The target is a response regulatory domain-containing protein from Bacteroidota.

Target sequence: MKKILIVDDEPNIVMSLEYTFKKNNFEVFIARDGQEALDILKNQLPDIIILDVMMPMVDGYSTLEQIKQEPRLENCKVIFLSAKNKEKDIEKGLSLGANLYITKPFSLKKLVEQAQELLN

Starting binder sequence: DEIEDVLELLREFSPDNADEIVDELLDILEEIDDEEAPELFAELVEFFRERSKHSPEFRRAIRSFERQPDPGSRASLEIFVVPMLARMLEQQ

Predicted structure:
């Protein structure tokens, strides 16, 4: 069973992602901010992380930078999910090591497909 | 009509068929055009309000979604419908 960590503070997005990924046979972990995500990652090795950029306190870019400093997390795939849709924002996310950058609003069906493709 | 198709699926929704209904709903929602999406959103809000009037949490979720900048856009409909259905299953 594949493991996914969803990091987002918007309740409707989190519930949508949780339901849809569980339906597709993922074990789902949820963090509401970057610090909670890093705390979960101390004890869990997800196959994929969906990471919101615009979070209070520790944003998604900072969270990914810290993830990339951990050798045990080197195989985790990261998808940014963000309302920031300027080319500069997308390029920044990818340059930090994200495998995909998906802008809000997004298709739930397409997101699950892209996540599964990354894990093939 | 795609709006009536969505409403029929929601009327059939139950724990026994939830995954199938969600799959079919998502397929239809990907095909809704931008002119129909606001009308469908209004119908969905009415549908969920009628079935959850004893749940303050459920009604707060609807109001929270209505405050989004573009709540009736096609992409936003999926993010509205799926969590509302998930909440319905939790209440059973």
């Amino acid at each position: 069973m594949k493991k996914i960590l969803i990091v987002d503070d918007e309740p409707n997005i989190v519930m949508s992602l949780e339901y849809t990924f569980k339906k597709n046979n993922f074990e789902v972990f949820i963090a509401r901010d970057g610090q909670e995500a890093l705390d979960i990652l101390k004890n869990q090795l997800p196959d994929i992380i969906i990471l919101d950029v615009m979070m209070p306190m520790v944003d998604g870019y900072s969270t990914l930078e810290q993830i990339k400093q951990e050798p045990r997390l080197e195989n985790c795939k990261v998808i940014f999910l963000s309302a920031k849709n300027k080319e500069k924002d997308i390029e920044k996310g990818l340059s930090l090591g994200a495998n995909l950058y998906i802008t809000k609003p997004f298709s739930l069906k397409k997101l699950v497909e892209q996540a599964q493709e990354l894990l093939n | 009509d795609e709006i009536e198709d969505v409403l029929e699926l929601l009327r059939e929704f139950s724990p026994d068929n939830a995954d199938e209904i969600v799959d079919e709903l998502l397929d239809i929602l990907e095909e809704i055009d931008d002119e129909e999406a606001p009308e469908l959103f209004a119908e969905l809000v009415e549908f969920f309000r009628e079935r959850s009037k004893h749940s303050p949490e459920f009604r707060r979720a609807i109001r929270s979604f209505e405050r989004q900048p573009d709540p009736g856009s096609r992409a936003s409909l999926e993010i509205f419908v799926v969590p509302m259905l998930a909440r319905m299953l939790e209440q059973q």

All structures and binding effects described here are computed predictions, not measurements.

Are the binder changes E78Q and M84Q together likely to improve, impair or maintain binding? They likely improve it. In the binder's fifth helix, Gln78 keeps the hydrogen bond Glu78 makes to the backbone of target Leu108, while position 84 has no steady target contact before or after. Binder Val22 and Leu89 newly pack against target Lys23 and Tyr19, respectively. Neither change can be credited alone, and both are carried into the baseline, the best design so far.

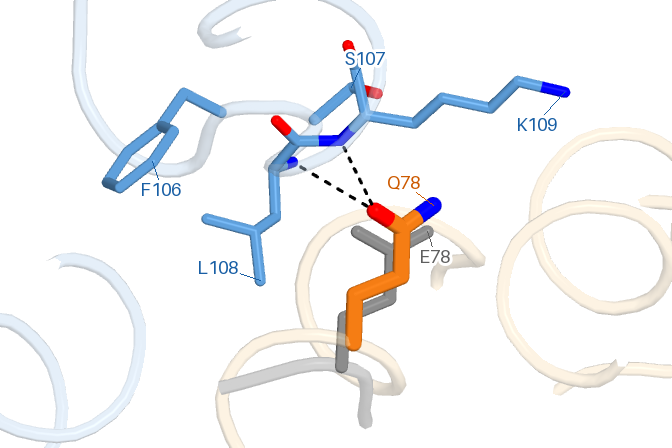
E78Q beside target Phe106, Ser107, Leu108 and Lys109, with the old side chain gray, the new one orange and target residues blue. Dashes in these pictures mark polar contacts in a single prediction; only those that persist from model to model count as bonds in the text.

How does the D27N mutant fare against the baseline? It is predicted to fare better. Asp27, in the binder's second helix, forms a salt bridge with target Lys109, which Asn27 only grazes. Losing that bridge does not explain a gain, though shedding a charge from this acidic helix may help. D27N is kept.

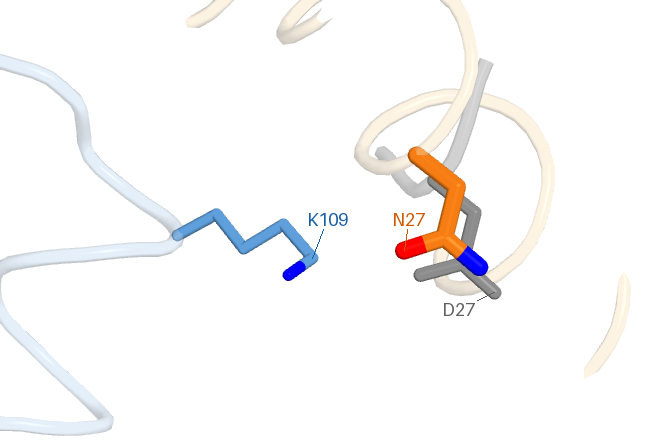
D27N beside target Lys109.

Is Q78W good or bad for binding? Bad, by prediction. Binder Gln78 hydrogen-bonds to the backbone of target Leu108 and Lys109. Trp78 instead bonds to the backbone of target Phe106 and packs against Ser16, Phe106 and Leu108, while binder Glu30 loses its salt bridge to target Lys110. A slim amide seems to suit this spot better than a bulky ring, so Gln78 stays.

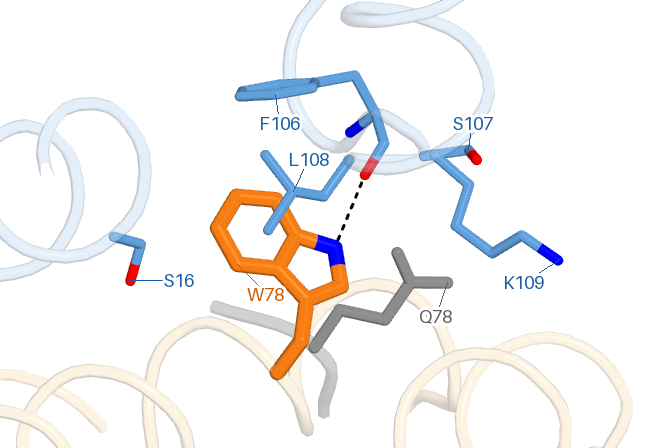
Q78W among target Ser16, Phe106, Ser107, Leu108 and Lys109.

Would A18L improve, impair or maintain binding? It likely impairs it severely. Ala18, in the binder's second helix, only brushes target Tyr19, and with leucine the binder cannot be placed with confidence. The larger side chain may crowd the binder's own fold or the interface edge. Ala18 stays.

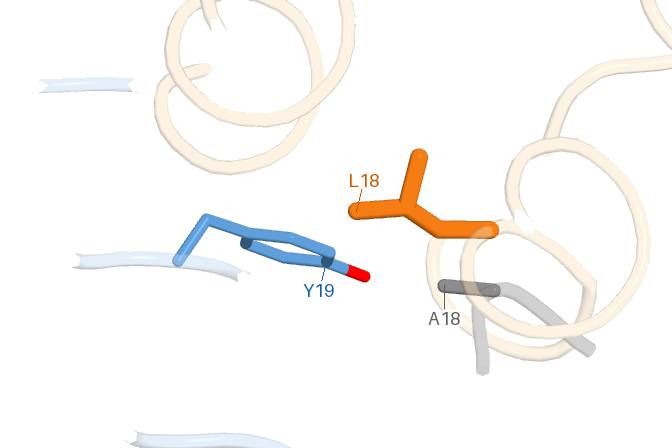
A18L, laid onto the earlier design's pose, near target Tyr19.

How does I79Q compare with the baseline? It is predicted to fare far worse. Ile79, in the binder's fifth helix, packs against target Asn12, Ile13, Phe106 and Leu108, whereas the mutant has no reliable bound arrangement. Burying a polar amide in this largely hydrophobic patch is probably costly. The change is dropped.

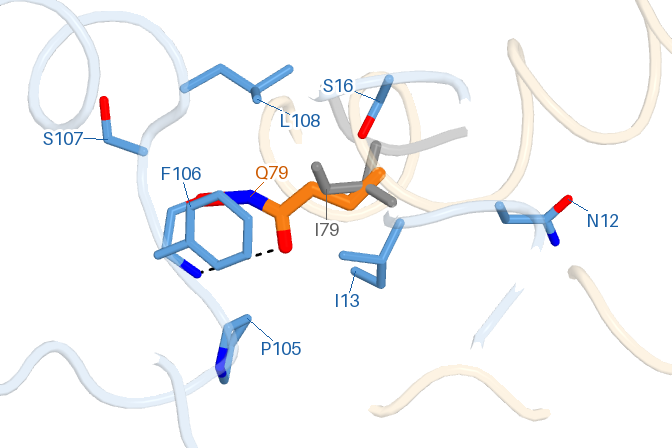
I79Q among target Asn12, Ile13, Ser16, Phe106 and Leu108.

Good or bad for binding: P83A? Very good, the prediction says. Binder Pro83 rests on target Asn12, Met15 and Ser16, and Ala83 retains the first two. Binder Ala61 and Phe65 gain contacts with target Asn12, and binder Gln78 bonds to target Ser107, although binder Ile79 loses some contacts. Proline lacks the backbone hydrogen a helix needs, so alanine plausibly lets the fifth helix settle more regularly. P83A joins the baseline.

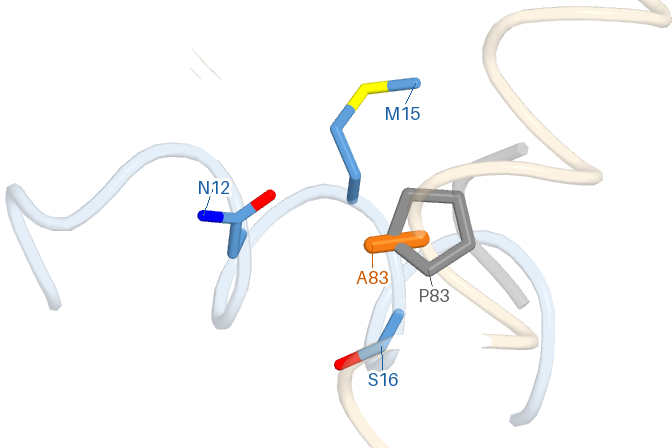
P83A beside target Asn12, Met15 and Ser16.

Is A83D expected to improve, impair or maintain binding? It likely impairs it. Binder Asp83 keeps alanine's packing on target Asn12 and Met15 and adds a backbone hydrogen bond with target Ser16, but the bond from binder Ala61 to target Asn12 disappears. A charge pressed against methionine, on a residue that favors helices less, probably outweighs the new bond. Ala83 stays.

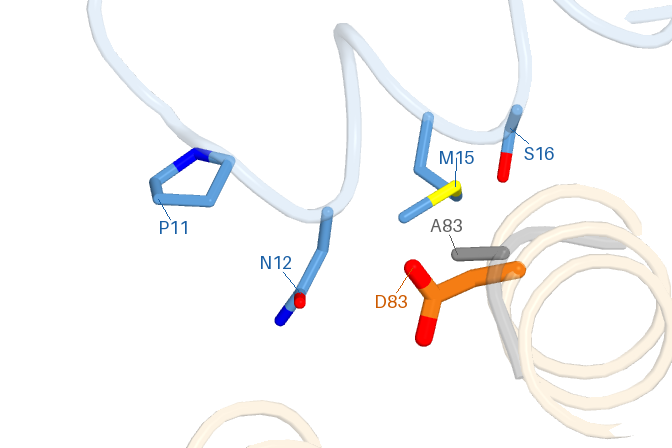
A83D beside target Pro11, Asn12, Met15 and Ser16.

How does the mutant with N27D and A61G fare? It is predicted to fare worse. In the baseline, binder Asn27 now hydrogen-bonds to target Lys109, and Asp27 turns this into a salt bridge. Gly61, in the binder's fourth helix, keeps alanine's backbone bond to target Asn12, but binder Phe65 loses its packing there. This pair alone cannot show which change is responsible, and neither is kept.

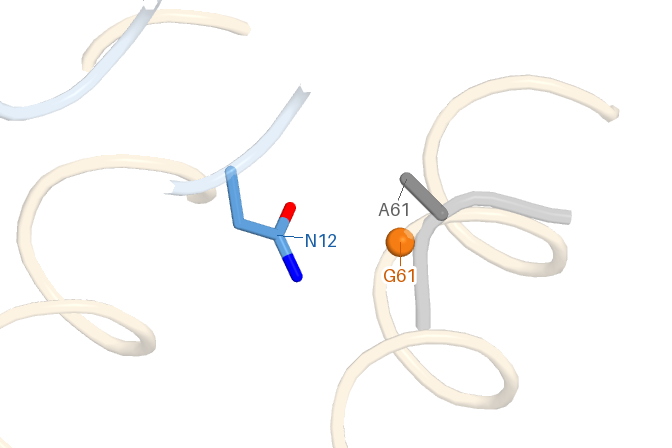
A61G beside target Asn12.

Are R67A and P71E together good or bad for binding? Predicted to be bad. Neither position, one in the binder's fourth helix and one in the following loop, touches the target steadily before or after. Binder Phe65 and Gln78 lose contacts with target Asn12 and Ser107, respectively, so any effect is presumably indirect, perhaps through the loop's shape. Both changes are dropped.

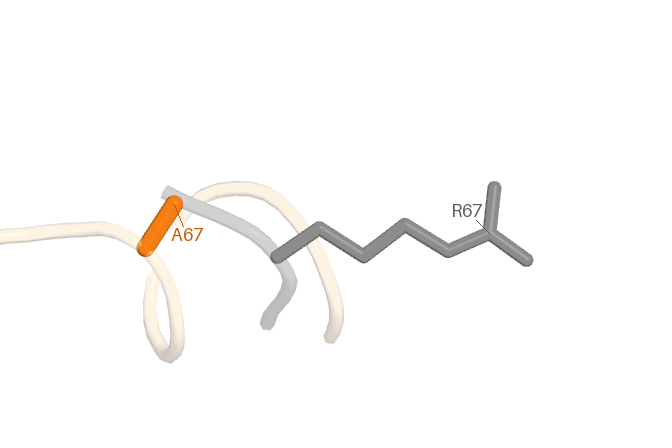
R67A, with no target residue close enough to be drawn.

Would N27D with S76D improve, impair or maintain binding? The pair likely impairs it greatly. Binder Asp27 again trades a hydrogen bond for a salt bridge with target Lys109. Position 76, in the binder's fifth helix, only skims target Pro105 as either serine or aspartate. These contacts do not account for so large a loss, and the baseline stands.

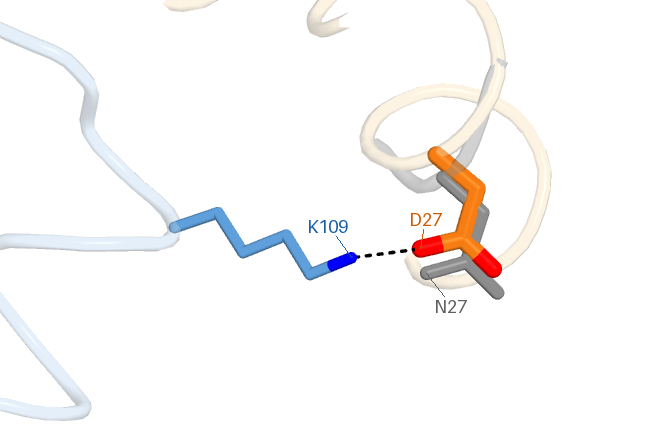
N27D beside target Lys109.

How does S76D alone compare with the baseline? It is predicted to fare worse, though less severely than the pair, suggesting that Asp27 adds to that loss. Binder Asp76 still hardly reaches target Pro105, and binder Gln78 and Gln84 lose hydrogen bonds to target Ser107 and Asn12, respectively. A charge without a partner may be unwelcome at this edge. Ser76 stays.

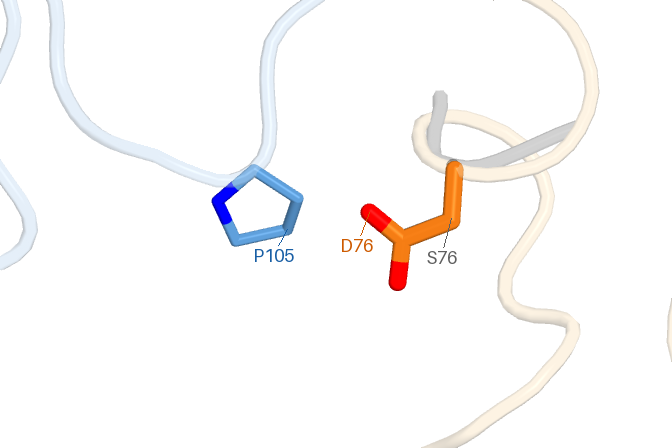
S76D near target Pro105.

Good or bad for binding: A61D with V82I? Very bad, by prediction. Binder Asp61 packs against target Asn12 but lacks alanine's backbone bond to it. Ile82, in the binder's fifth helix, touches the same target residues as valine: Ser16, Tyr19 and Leu108. The lost bond, the new charge or crowding by an extra carbon could each contribute. Neither change is retained.

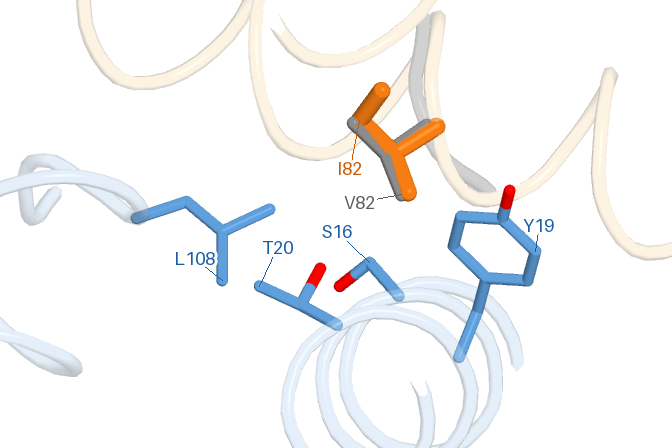
V82I among target Ser16, Tyr19, Thr20 and Leu108.

Is A61G by itself likely to improve, impair or maintain binding? It likely impairs it. The backbone bond from binder position 61 to target Asn12 survives, but binder Gln84 loses its bond to that residue. Glycine's flexibility may loosen the fourth helix, which could also explain the earlier result with N27D. Ala61 stays.

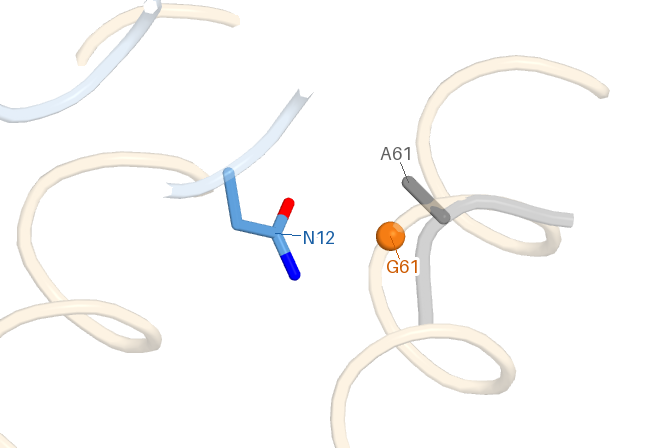
A61G next to target Asn12.

How does the mutant combining R49K and A61G fare? It is predicted to fare worse. Position 49, in the binder's third helix, has no lasting target contact as arginine or lysine, and binder Gly61 still bonds to target Asn12 through its backbone. The result resembles A61G alone, so glycine is the likelier cause. Both changes are dropped.

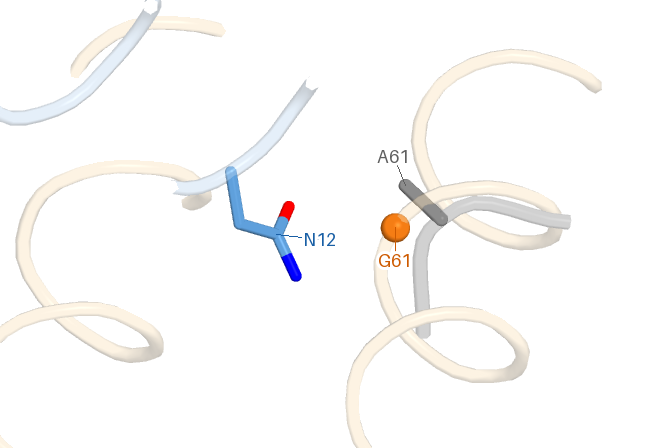
A61G and target Asn12 in the double mutant.

Is S73R good or bad for binding? The prediction is that it is bad. Ser73, in the loop before the binder's fifth helix, lightly touches target Pro105, while Arg73 finds no steady partner. Binder Phe65 also leaves target Asn12. A small residue may suit the loop's shape better, though the contacts do not settle this. Ser73 stays.

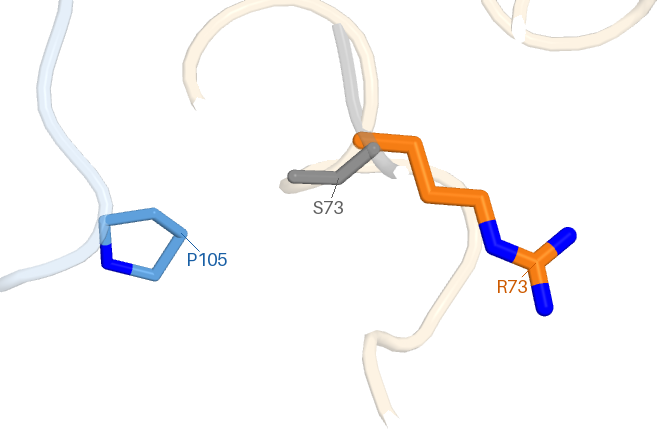
S73R near target Pro105.

Would L44T with E57S improve, impair or maintain binding? The pair likely impairs it. These positions, in the binder's third and fourth helices, make no steady target contact in either form, yet binder Val22 and Phe65 lose their packing on target Lys23 and Asn12, respectively. Both new residues favor helices less and may unsettle the fold. Neither is kept.

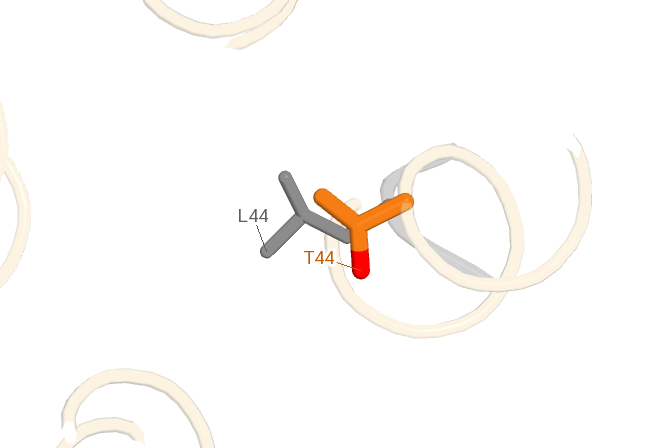
L44T, with no target residue close enough to be drawn.

How does R49K alone compare with the baseline? It is predicted to fare about equally. Binder position 49 keeps its positive charge and stays out of the interface. The hydrogen bond between binder Gln78 and target Ser107 vanishes here too, so its loss alone is a poor explanation for other mutants' declines. Arg49 remains.

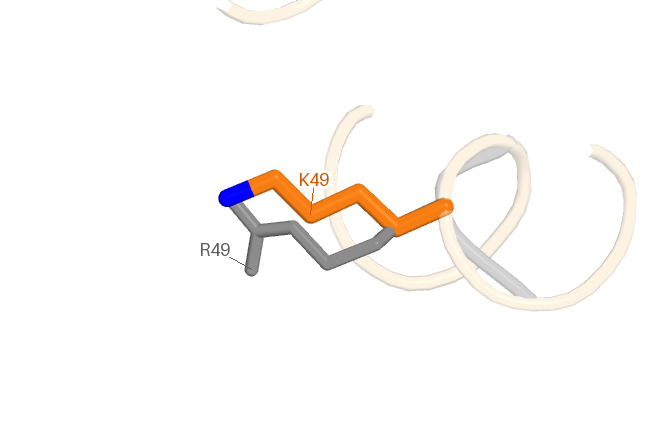
R49K, with no target residue close enough to be drawn.

Good or bad for binding: A18P? Predicted to be very bad. Binder Pro18, like alanine, only grazes target Tyr19, but binder Val22 and Glu30, further along the helix, lose their packing on target Lys23 and Lys109, respectively. Proline probably distorts the second helix. Taken with A18L, this suggests a need for a small, helix-friendly residue, and Ala18 stays.

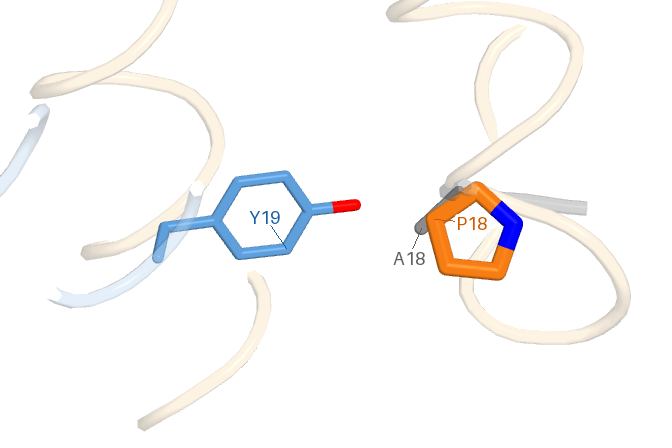
A18P near target Tyr19.

Is Q68K likely to improve, impair or maintain binding? It likely maintains it. Gln68, in the loop after the binder's fourth helix, hydrogen-bonds to target Glu10, and Lys68 forms a salt bridge instead. Water may blunt the advantage of pairing charges here. The change is not adopted.

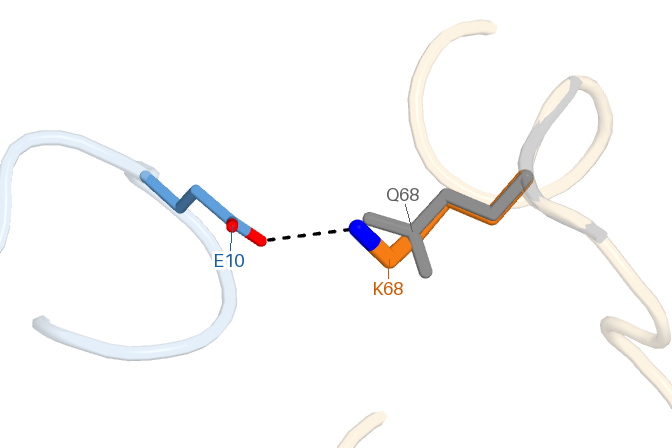
Q68K beside target Glu10.

The best design overall carries D27N, E78Q, P83A and M84Q, and is predicted to bind far better than the starting binder, with a confidently modelled interface.

Final binder sequence: DEIEDVLELLREFSPDNADEIVDELLNILEEIDDEEAPELFAELVEFFRERSKHSPEFRRAIRSFERQPDPGSRASLQIFVVAQLARMLEQQ

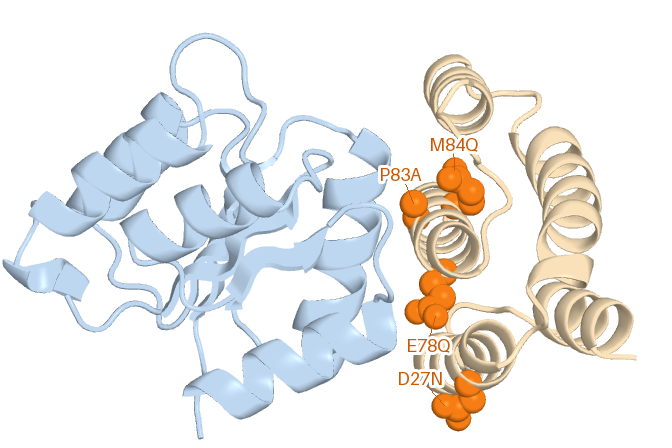
The whole final complex, with the target pale blue, the binder pale orange and side chains that differ from the start as orange spheres.

The predictions favor a binder whose fifth helix lays compact nonpolar side chains on the target: Ile79 on target Ile13 and Phe106, Val82 on target Ser16, Tyr19 and Leu108, and Ala83 on target Asn12 and Met15. Polar groups surround this center. Binder Gln78 bonds to the backbone of target Leu108 and Lys109, while binder Gln84, Arg87 and the backbone of Ala61 bond to target Asn12. From the binder's second helix, Val22 packs on target Tyr19, and Asp23 and Glu30 pair with target Lys23 and Lys110, respectively.

Extra salt bridges bring no predicted advantage: neutral asparagine is favored over aspartate at binder position 27, and glutamine does as well as lysine at 68. On the binder, the predictions argue against a polar residue at 79, a bulky ring at 78, aspartate at 76 or 83, arginine at 73 and leucine at 18. They also favor keeping the helices regular, with alanine in preference to proline at 18 and 83 and to glycine at 61.